Q: The target is a CdiI immunity protein domain-containing protein from Acinetobacter.

Target sequence: MSFYTELQVRYTDFDMIDLSTEKQKILEILTEDSIHEDVYSDLVEAFTNGHASLNVDPVYCLQLIEKITALFPNANFECRGLGEEYFYTWILCVENGQIIFSSKPWETENPFI

Starting minibinder: MSEEETANLSEEELKELAKKMGEEYIKEAREANGGDENVTGMDVIKYFWNESWDAAISPKLYAYILHYIFSYFK

Here is the predicted structure of the unmutated complex.
Amino acid sequence: MSFYTELQVRYTDFDMIDLSTEKQKILEILTEDSIHEDVYSDLVEAFTNGHASLNVDPVYCLQLIEKITALFPNANFECRGLGEEYFYTWILCVENGQIIFSSKPWETENPFI
Amino acid sequence: MSEEETANLSEEELKELAKKMGEEYIKEAREANGGDENVTGMDVIKYFWNESWDAAISPKLYAYILHYIFSYFK
């Protein structure tokens, strides 16, 4: 299993989210999920500059982004993750803090098989 | 293709479009690797991931192309 995720974030409206407003809750999530606190700065990089490499496996990375999304009820963004194994490539779309679309190959029947 | 155009496609039309685009991404990835026919699924997915970010590809179409590429290499 990979411990590494390339993360891309694109905002779909004008309002970027400021992770620092919920920093303590995000650090609590990292601790509860056994993710290094250093990942916080990588999350800030991704949501500020659109890309970061996280020392978190792709499945746990997606779960982390889902939990963070719940902290930002007005967030509008698209997020893509790429793991070291190509099957662990995912996409998540958020509108007004709600997940409106996701693709998780490990939970999804492949329509071409 | 734009999100509006994708929203008007039937499931079958979307699968056919994703297959066509997936085949083009595979071809492009091979060309990017000097025409190496032994290019890996990871090479193709990295190419697709990098190239699709700035393309006008809706999230649903992106996911279908991704699954086509998975089926191609399995």

A: Every structure and outcome here is predicted, and none comes from measurement.

Q: The first candidate changes binder Y62, which rests on target R80 and I91, and binder S71, on target I113. Is binding lost with Y62F and S71D?

A: Yes, predicted binding declines sharply. F62 keeps both partners, but D71 only grazes target N110 and I113, and binder H67 loses its backbone hydrogen bond to N110. The missing hydroxyl or the new charge beside a nonpolar residue could be responsible.

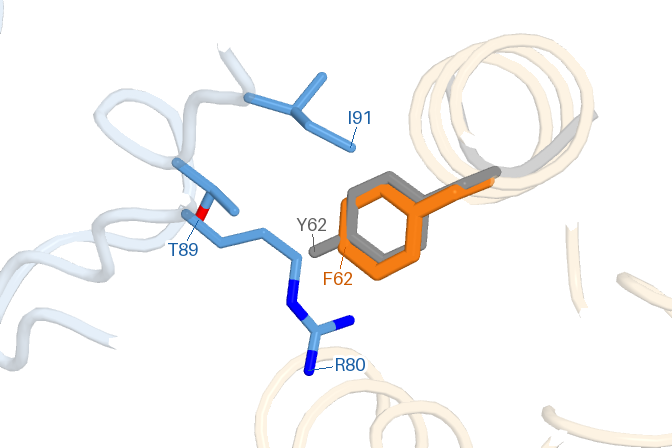
Y62F, with the old side chain gray, the new one orange, and target R80, T89 and I91 blue. In every panel, a dashed line is a polar contact in that particular model; the text counts only contacts that most of the models share.

Q: Binder M42 lies against target L82, E84, E85 and Y86, S71 meets target I113, and F73 grazes Y86. Is the M42Q, S71Q, F73W candidate worse at binding than the running best?

A: No, they're predicted to be comparable, so the starting design stays. Q42 keeps only Y86, W73 settles against that ring, and Q71 shifts to target F112. Gains may offset losses.

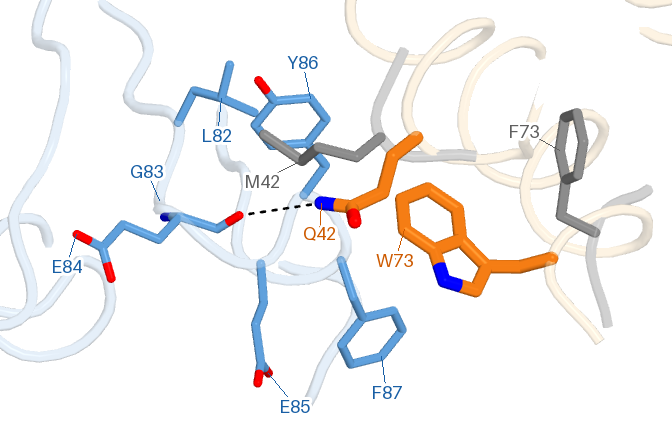
M42Q and F73W with target L82, E84, E85 and Y86.

Q: Binder Y68 touches target F112, and loop residue K74 skims target Y86, one of M42's partners. Would M42A, Y68W and K74I make a stronger or weaker binder?

A: Neither; modelled binding is comparable, and the changes aren't kept. A42 retains only Y86, W68 stays on F112, and I74 skims target I113. Methionine's wider reach seems dispensable.

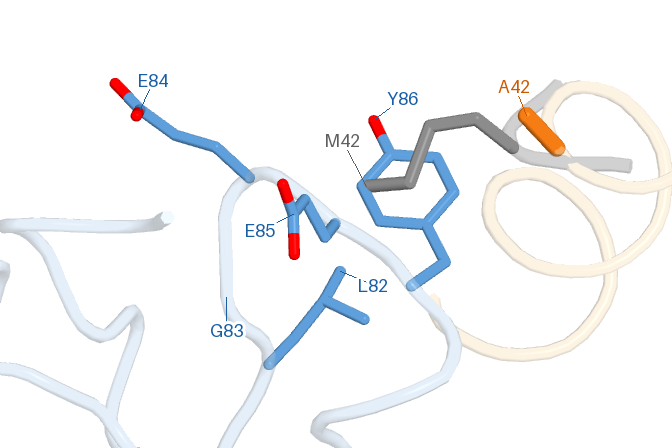
M42A with target L82, E84, E85 and Y86.

Q: Binder N50, in helix 3, has no steady partner, while F70, in helix 4, sits on target Y86, F87 and P105. Which direction does affinity move with N50Y and F70I?

A: Upward in the prediction, making this the running best. Y50 brushes target E6, Q8 and L82, and I70 keeps all three partners. Binder I45 gains target T89, and W49 gains target L7. A smaller hydrophobe at 70 may let the helices settle closer, though neither change is isolated.

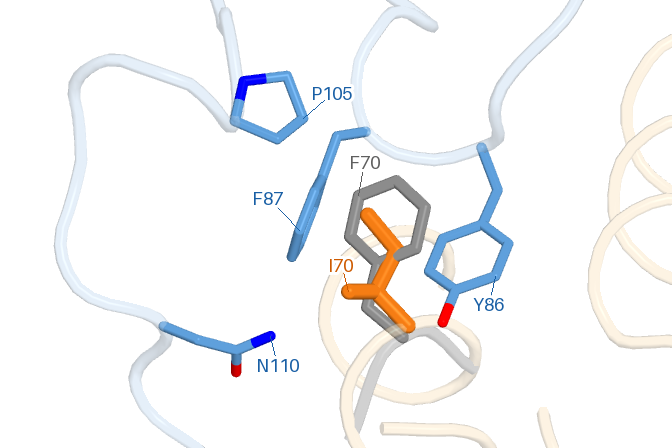
F70I with target Y86, F87 and P105.

Q: In helix 4, Y62 touches target R80 and I91, Y64 target P111 and F112, and L66 target T89. Is binding lost with Y62L, Y64L and L66I?

A: Yes, computed binding falls steeply. I66 adds I91, but L62 hardly reaches its partners and L64 loses P111. Leucines probably cannot span the gaps the rings fill.

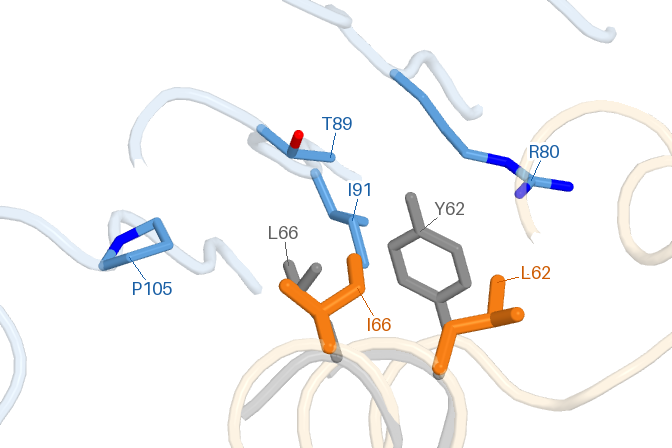
L66I and Y62L with target R80, T89 and I91.

Q: Binder I45 touches target Y86 and T89, W49 covers target E6 to Q8 and R80 to L82, and S71 meets target F112 and I113. Is the I45V, W49F, S71A candidate worse than the running best?

A: No, it's predicted to bind better and becomes the running best. The smaller side chains keep every partner except target L7, and binder K46 gains L82. Less bulk may seat helix 3 more comfortably, and alanine suits its nonpolar neighbours, but the contributions can't be separated.

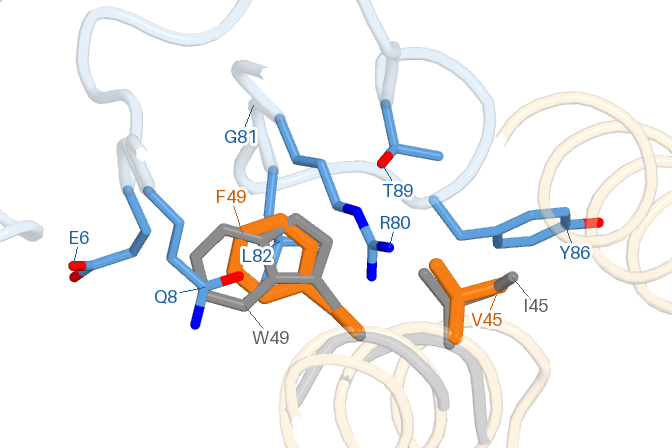
W49F and I45V with target Q8, R80, L82, Y86 and T89.

Q: Binder V45 touches target Y86 and T89, and F49 lies across the target's strands. W53 covers target Q8, V9, R10 and R80, with a backbone hydrogen bond to R10. Would V45I, F49G and W53H give a stronger or weaker binder?

A: Much weaker, by prediction. I45 keeps its partners, but G49 offers only a backbone hydrogen bond to Q8, and H53 touches Q8 alone. Removing so much aromatic surface probably leaves the strands poorly covered.

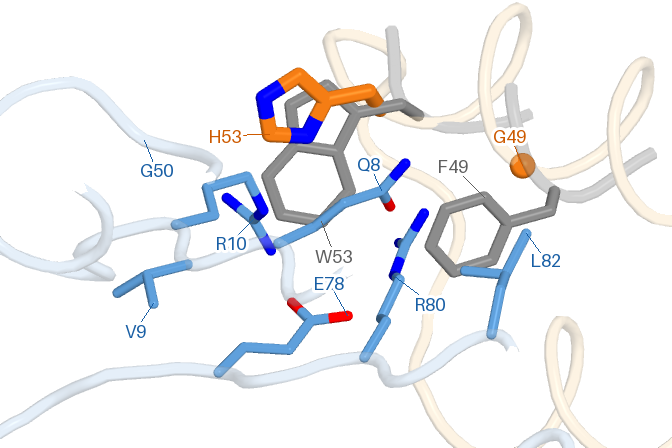
W53H and F49G with target Q8, V9, R10 and R80.

Q: Binder A18 grazes target F112, Y50 brushes target E6, Q8 and L82, and K60 rests on target F101. Where does affinity go with A18V, Y50F and K60L?

A: Far downward, as modelled. V18 meets F112, F50 presses on E6 and L82, and L60 keeps F101, while binder K15 stops resting against target P111. These contacts don't readily explain so large a drop.

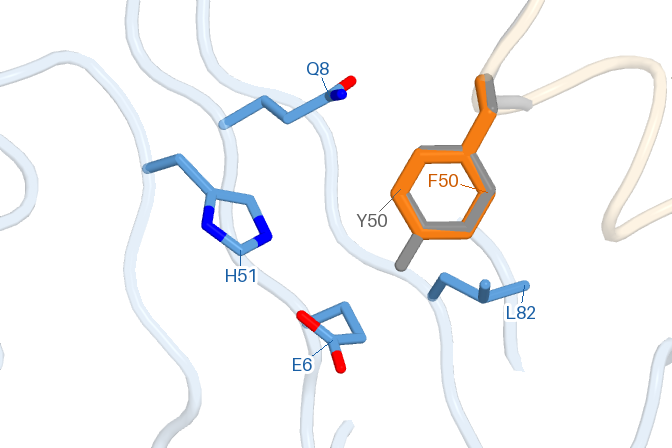
Y50F with target E6, Q8 and L82.

Q: Binder F49 covers target E6, Q8, R80, G81 and L82, and Y68 leans on target F112. Is binding lost with F49E and Y68S?

A: Yes, predicted binding drops greatly. E49 forms a salt bridge with R80 but gives up E6, G81 and L82. S68 still touches F112, while binder K15 loses its hydrogen bond to target P111. The charge pair apparently cannot make up for two lost rings.

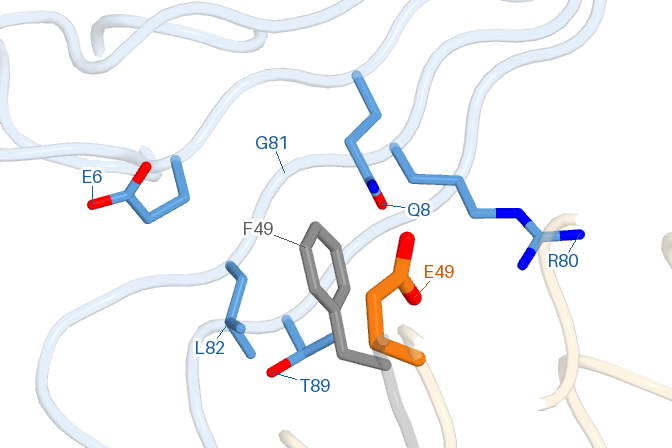
F49E with target E6, Q8, R80 and L82.

Q: Next come F49 on those same strands, I70 on target Y86, F87 and P105, and A71 on target F112 and I113. Is the F49H, I70M, A71L candidate worse than the running best?

A: Yes, its computed binding is far worse. H49 loses target E6 and adds a backbone hydrogen bond to target Q8, while M70 and L71 keep their partners. Burying a more polar ring or crowding the target's loops may be costly.

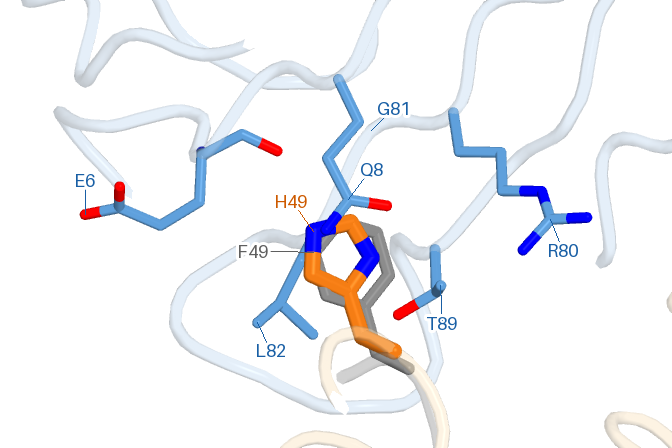
F49H with target E6, Q8, R80 and L82.

Q: Binder V45 meets target Y86 and T89, Y62 target R80 and I91, and Y64 target P111 and F112. Would you call a candidate with V45L, Y62N and Y64M stronger or weaker?

A: Much weaker in the model. L45 loses T89 and N62 loses R80, though M64 keeps both partners. Asparagine is probably too short and polar to replace a ring lying against arginine.

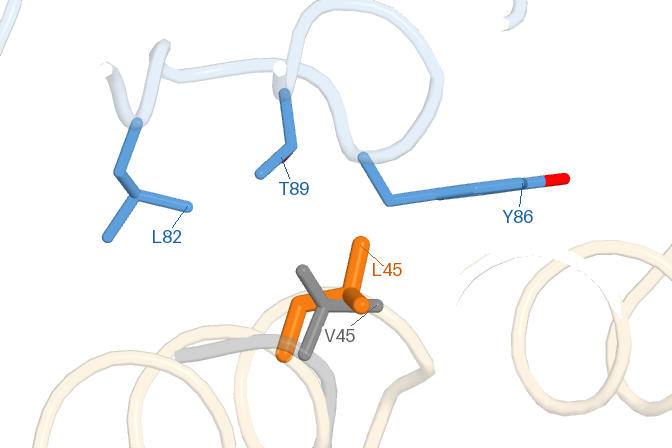
V45L with target L82, Y86 and T89.

Q: Binder K46 touches target L82, P59 nestles against target I91, C93 and F101, and F73 skims target Y86. Which way does affinity move with K46E, P59T and F73Q?

A: Predicted affinity moves sharply downward. E46 keeps L82, Q73 meets Y86, and T59 adds a hydrogen bond to target E78, which binder E3 also approaches. Repulsion from this acidic target, or losing proline's rigidity, may outweigh the new bond.

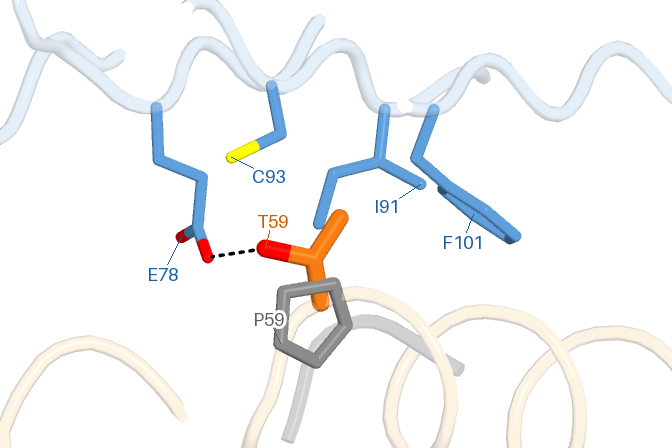
P59T with target E78, I91, C93 and F101.

Q: With P59 on that same nonpolar patch and Y64 on target P111 and F112, is binding lost with P59I and Y64F?

A: Yes, a large decline is predicted. I59 trades target C93 for E78, and F64 keeps its partners. Proline's shape early in helix 4 may matter, or tyrosine's hydroxyl; the contacts don't settle it.

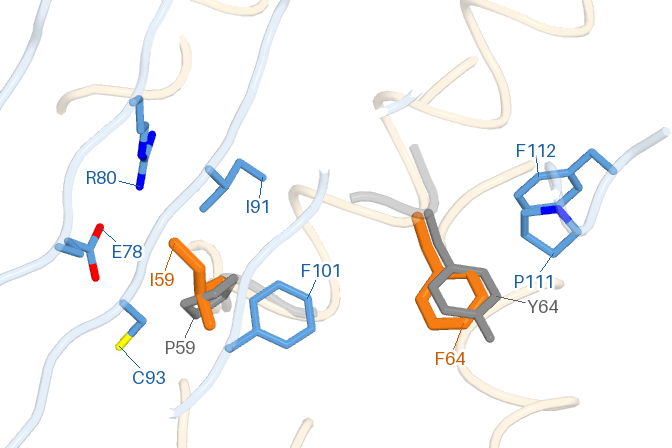
P59I and Y64F with target E78, C93, P111 and F112.

Q: Binder G41 only just reaches target Y86, and Y50 brushes target E6, Q8 and L82. Is the G41F, Y50F candidate worse than the running best?

A: Yes, far worse in predicted binding. F41 lands on Y86 and F50 on L82, but binder V45 and I70 lose Y86, and K46 loses L82. The added ring may displace them, although Y50F now appears in two large declines.

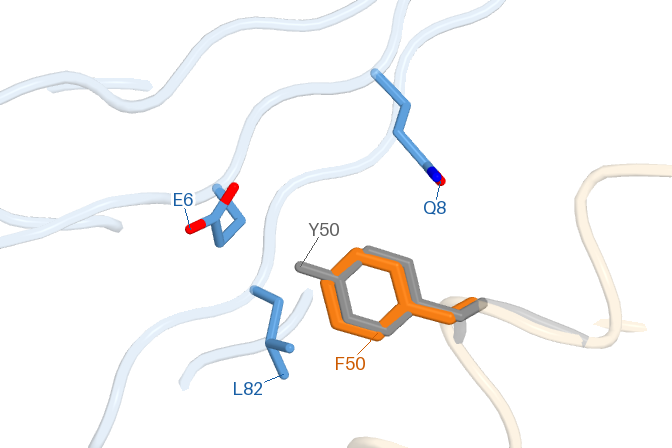
Y50F with target E6, Q8 and L82.

Q: Binder K15 and Y64 both touch target P111 and F112, with K15 hydrogen-bonding to P111's backbone, while Y50 skims the strands. Would K15V, Y50K and Y64V make a stronger or weaker binder?

A: Much weaker, as computed. V15 keeps only F112, K50 has no lasting contact, and V64 retains both partners. Valine's side chain cannot donate lysine's hydrogen bond, which plausibly contributes.

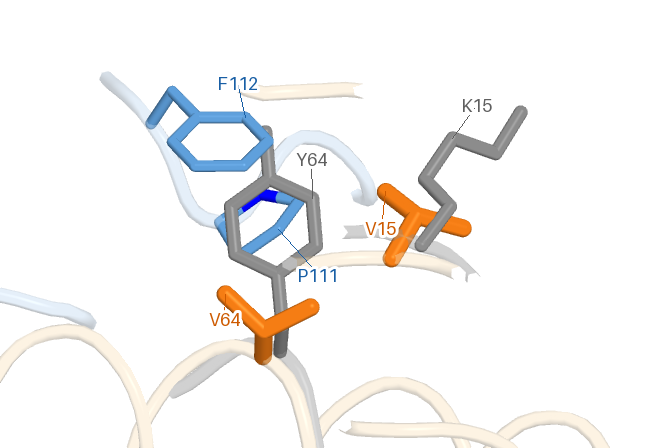
Y64V and K15V with target P111 and F112.

Q: Binder L66 rests on target T89, and Y50 lightly touches target E6, Q8 and L82. Which direction does affinity take with Y50I and L66S?

A: Downward, in the prediction. I50 merely grazes Q8, and S66 scarcely reaches T89. Small, polar serine probably leaves a gap where leucine fits.

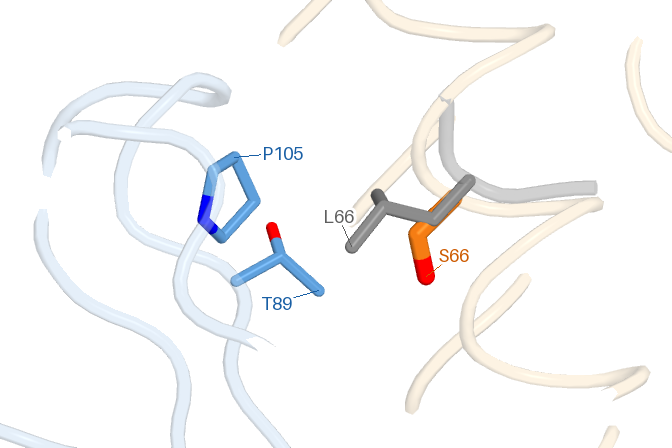
L66S with target T89 and P105.

Q: Binder A63 sits against target F101, and I70 against target Y86, F87 and P105. Is binding lost with A63Q and I70Q?

A: Yes, modelled binding falls heavily. Q63 hydrogen-bonds to target S103 and Q70 to Y86's backbone, but the F87 contact disappears. The new bonds may not repay the cost of pulling two amides out of water.

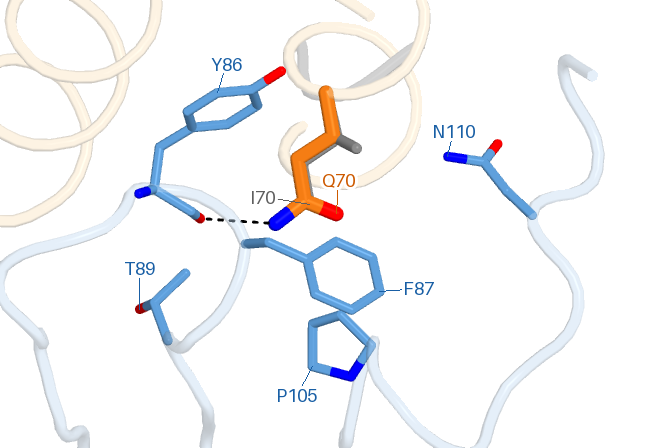
I70Q with target Y86, F87 and P105.

Q: Binder M42 spans target L82, E84, E85 and Y86, and S52 hydrogen-bonds to target R80. Is the M42I, S52T candidate worse than the running best?

A: Yes, it's predicted to bind worse. I42 loses L82, T52 adds a backbone hydrogen bond to R80, and binder W53 loses target V9 and its bond to target R10. Branching near the backbone may shift helix 3.

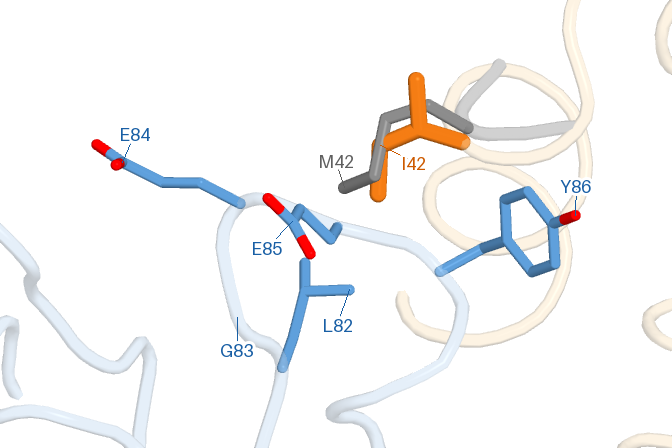
M42I with target L82, E84, E85 and Y86.

Q: Which design is best overall?

A: The one carrying N50Y and F70I together with I45V, W49F and S71A. It is predicted to bind far better than the start, with a confidently modelled interface.

Final sequence: MSEEETANLSEEELKELAKKMGEEYIKEAREANGGDENVTGMDVVKYFFYESWDAAISPKLYAYILHYIIAYFK

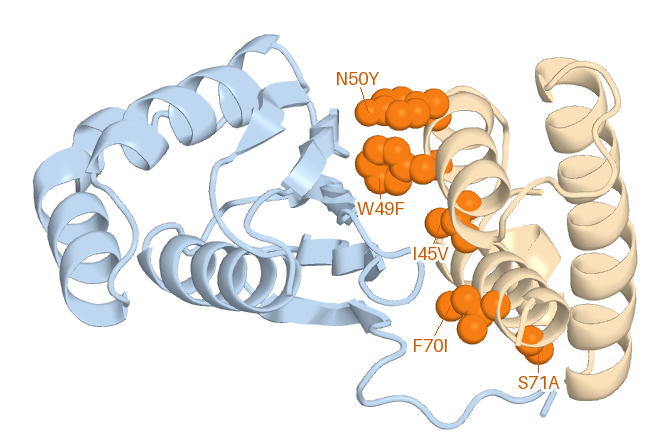
The final complex, with the target pale blue, the binder pale orange, and side chains that differ from the start as orange spheres.

Q: What does this target want from a binder?

A: The predictions favor aromatic cover for its strands, from binder F49, W53 and Y62, with Y50 at the edge and S52 hydrogen-bonding to target R80. They favor modest nonpolar side chains around target Y86 and T89, namely V45, L66 and I70, and compact P59 and A63 against target F101. The target's tail, N110 to I113, is held by binder K15, Y64, H67, Y68 and A71. Binder position 42 appears more tolerant.

They disfavor removing the rings at 49, 53 and 62, putting polar groups at 49, 63, 66 or 70, adding bulk at 41, and replacing P59, Y50, Y62 or Y64, even conservatively. A new hydrogen bond or salt bridge does not appear to compensate for lost nonpolar fit. Because every candidate combines changes, each single-position preference remains an inference.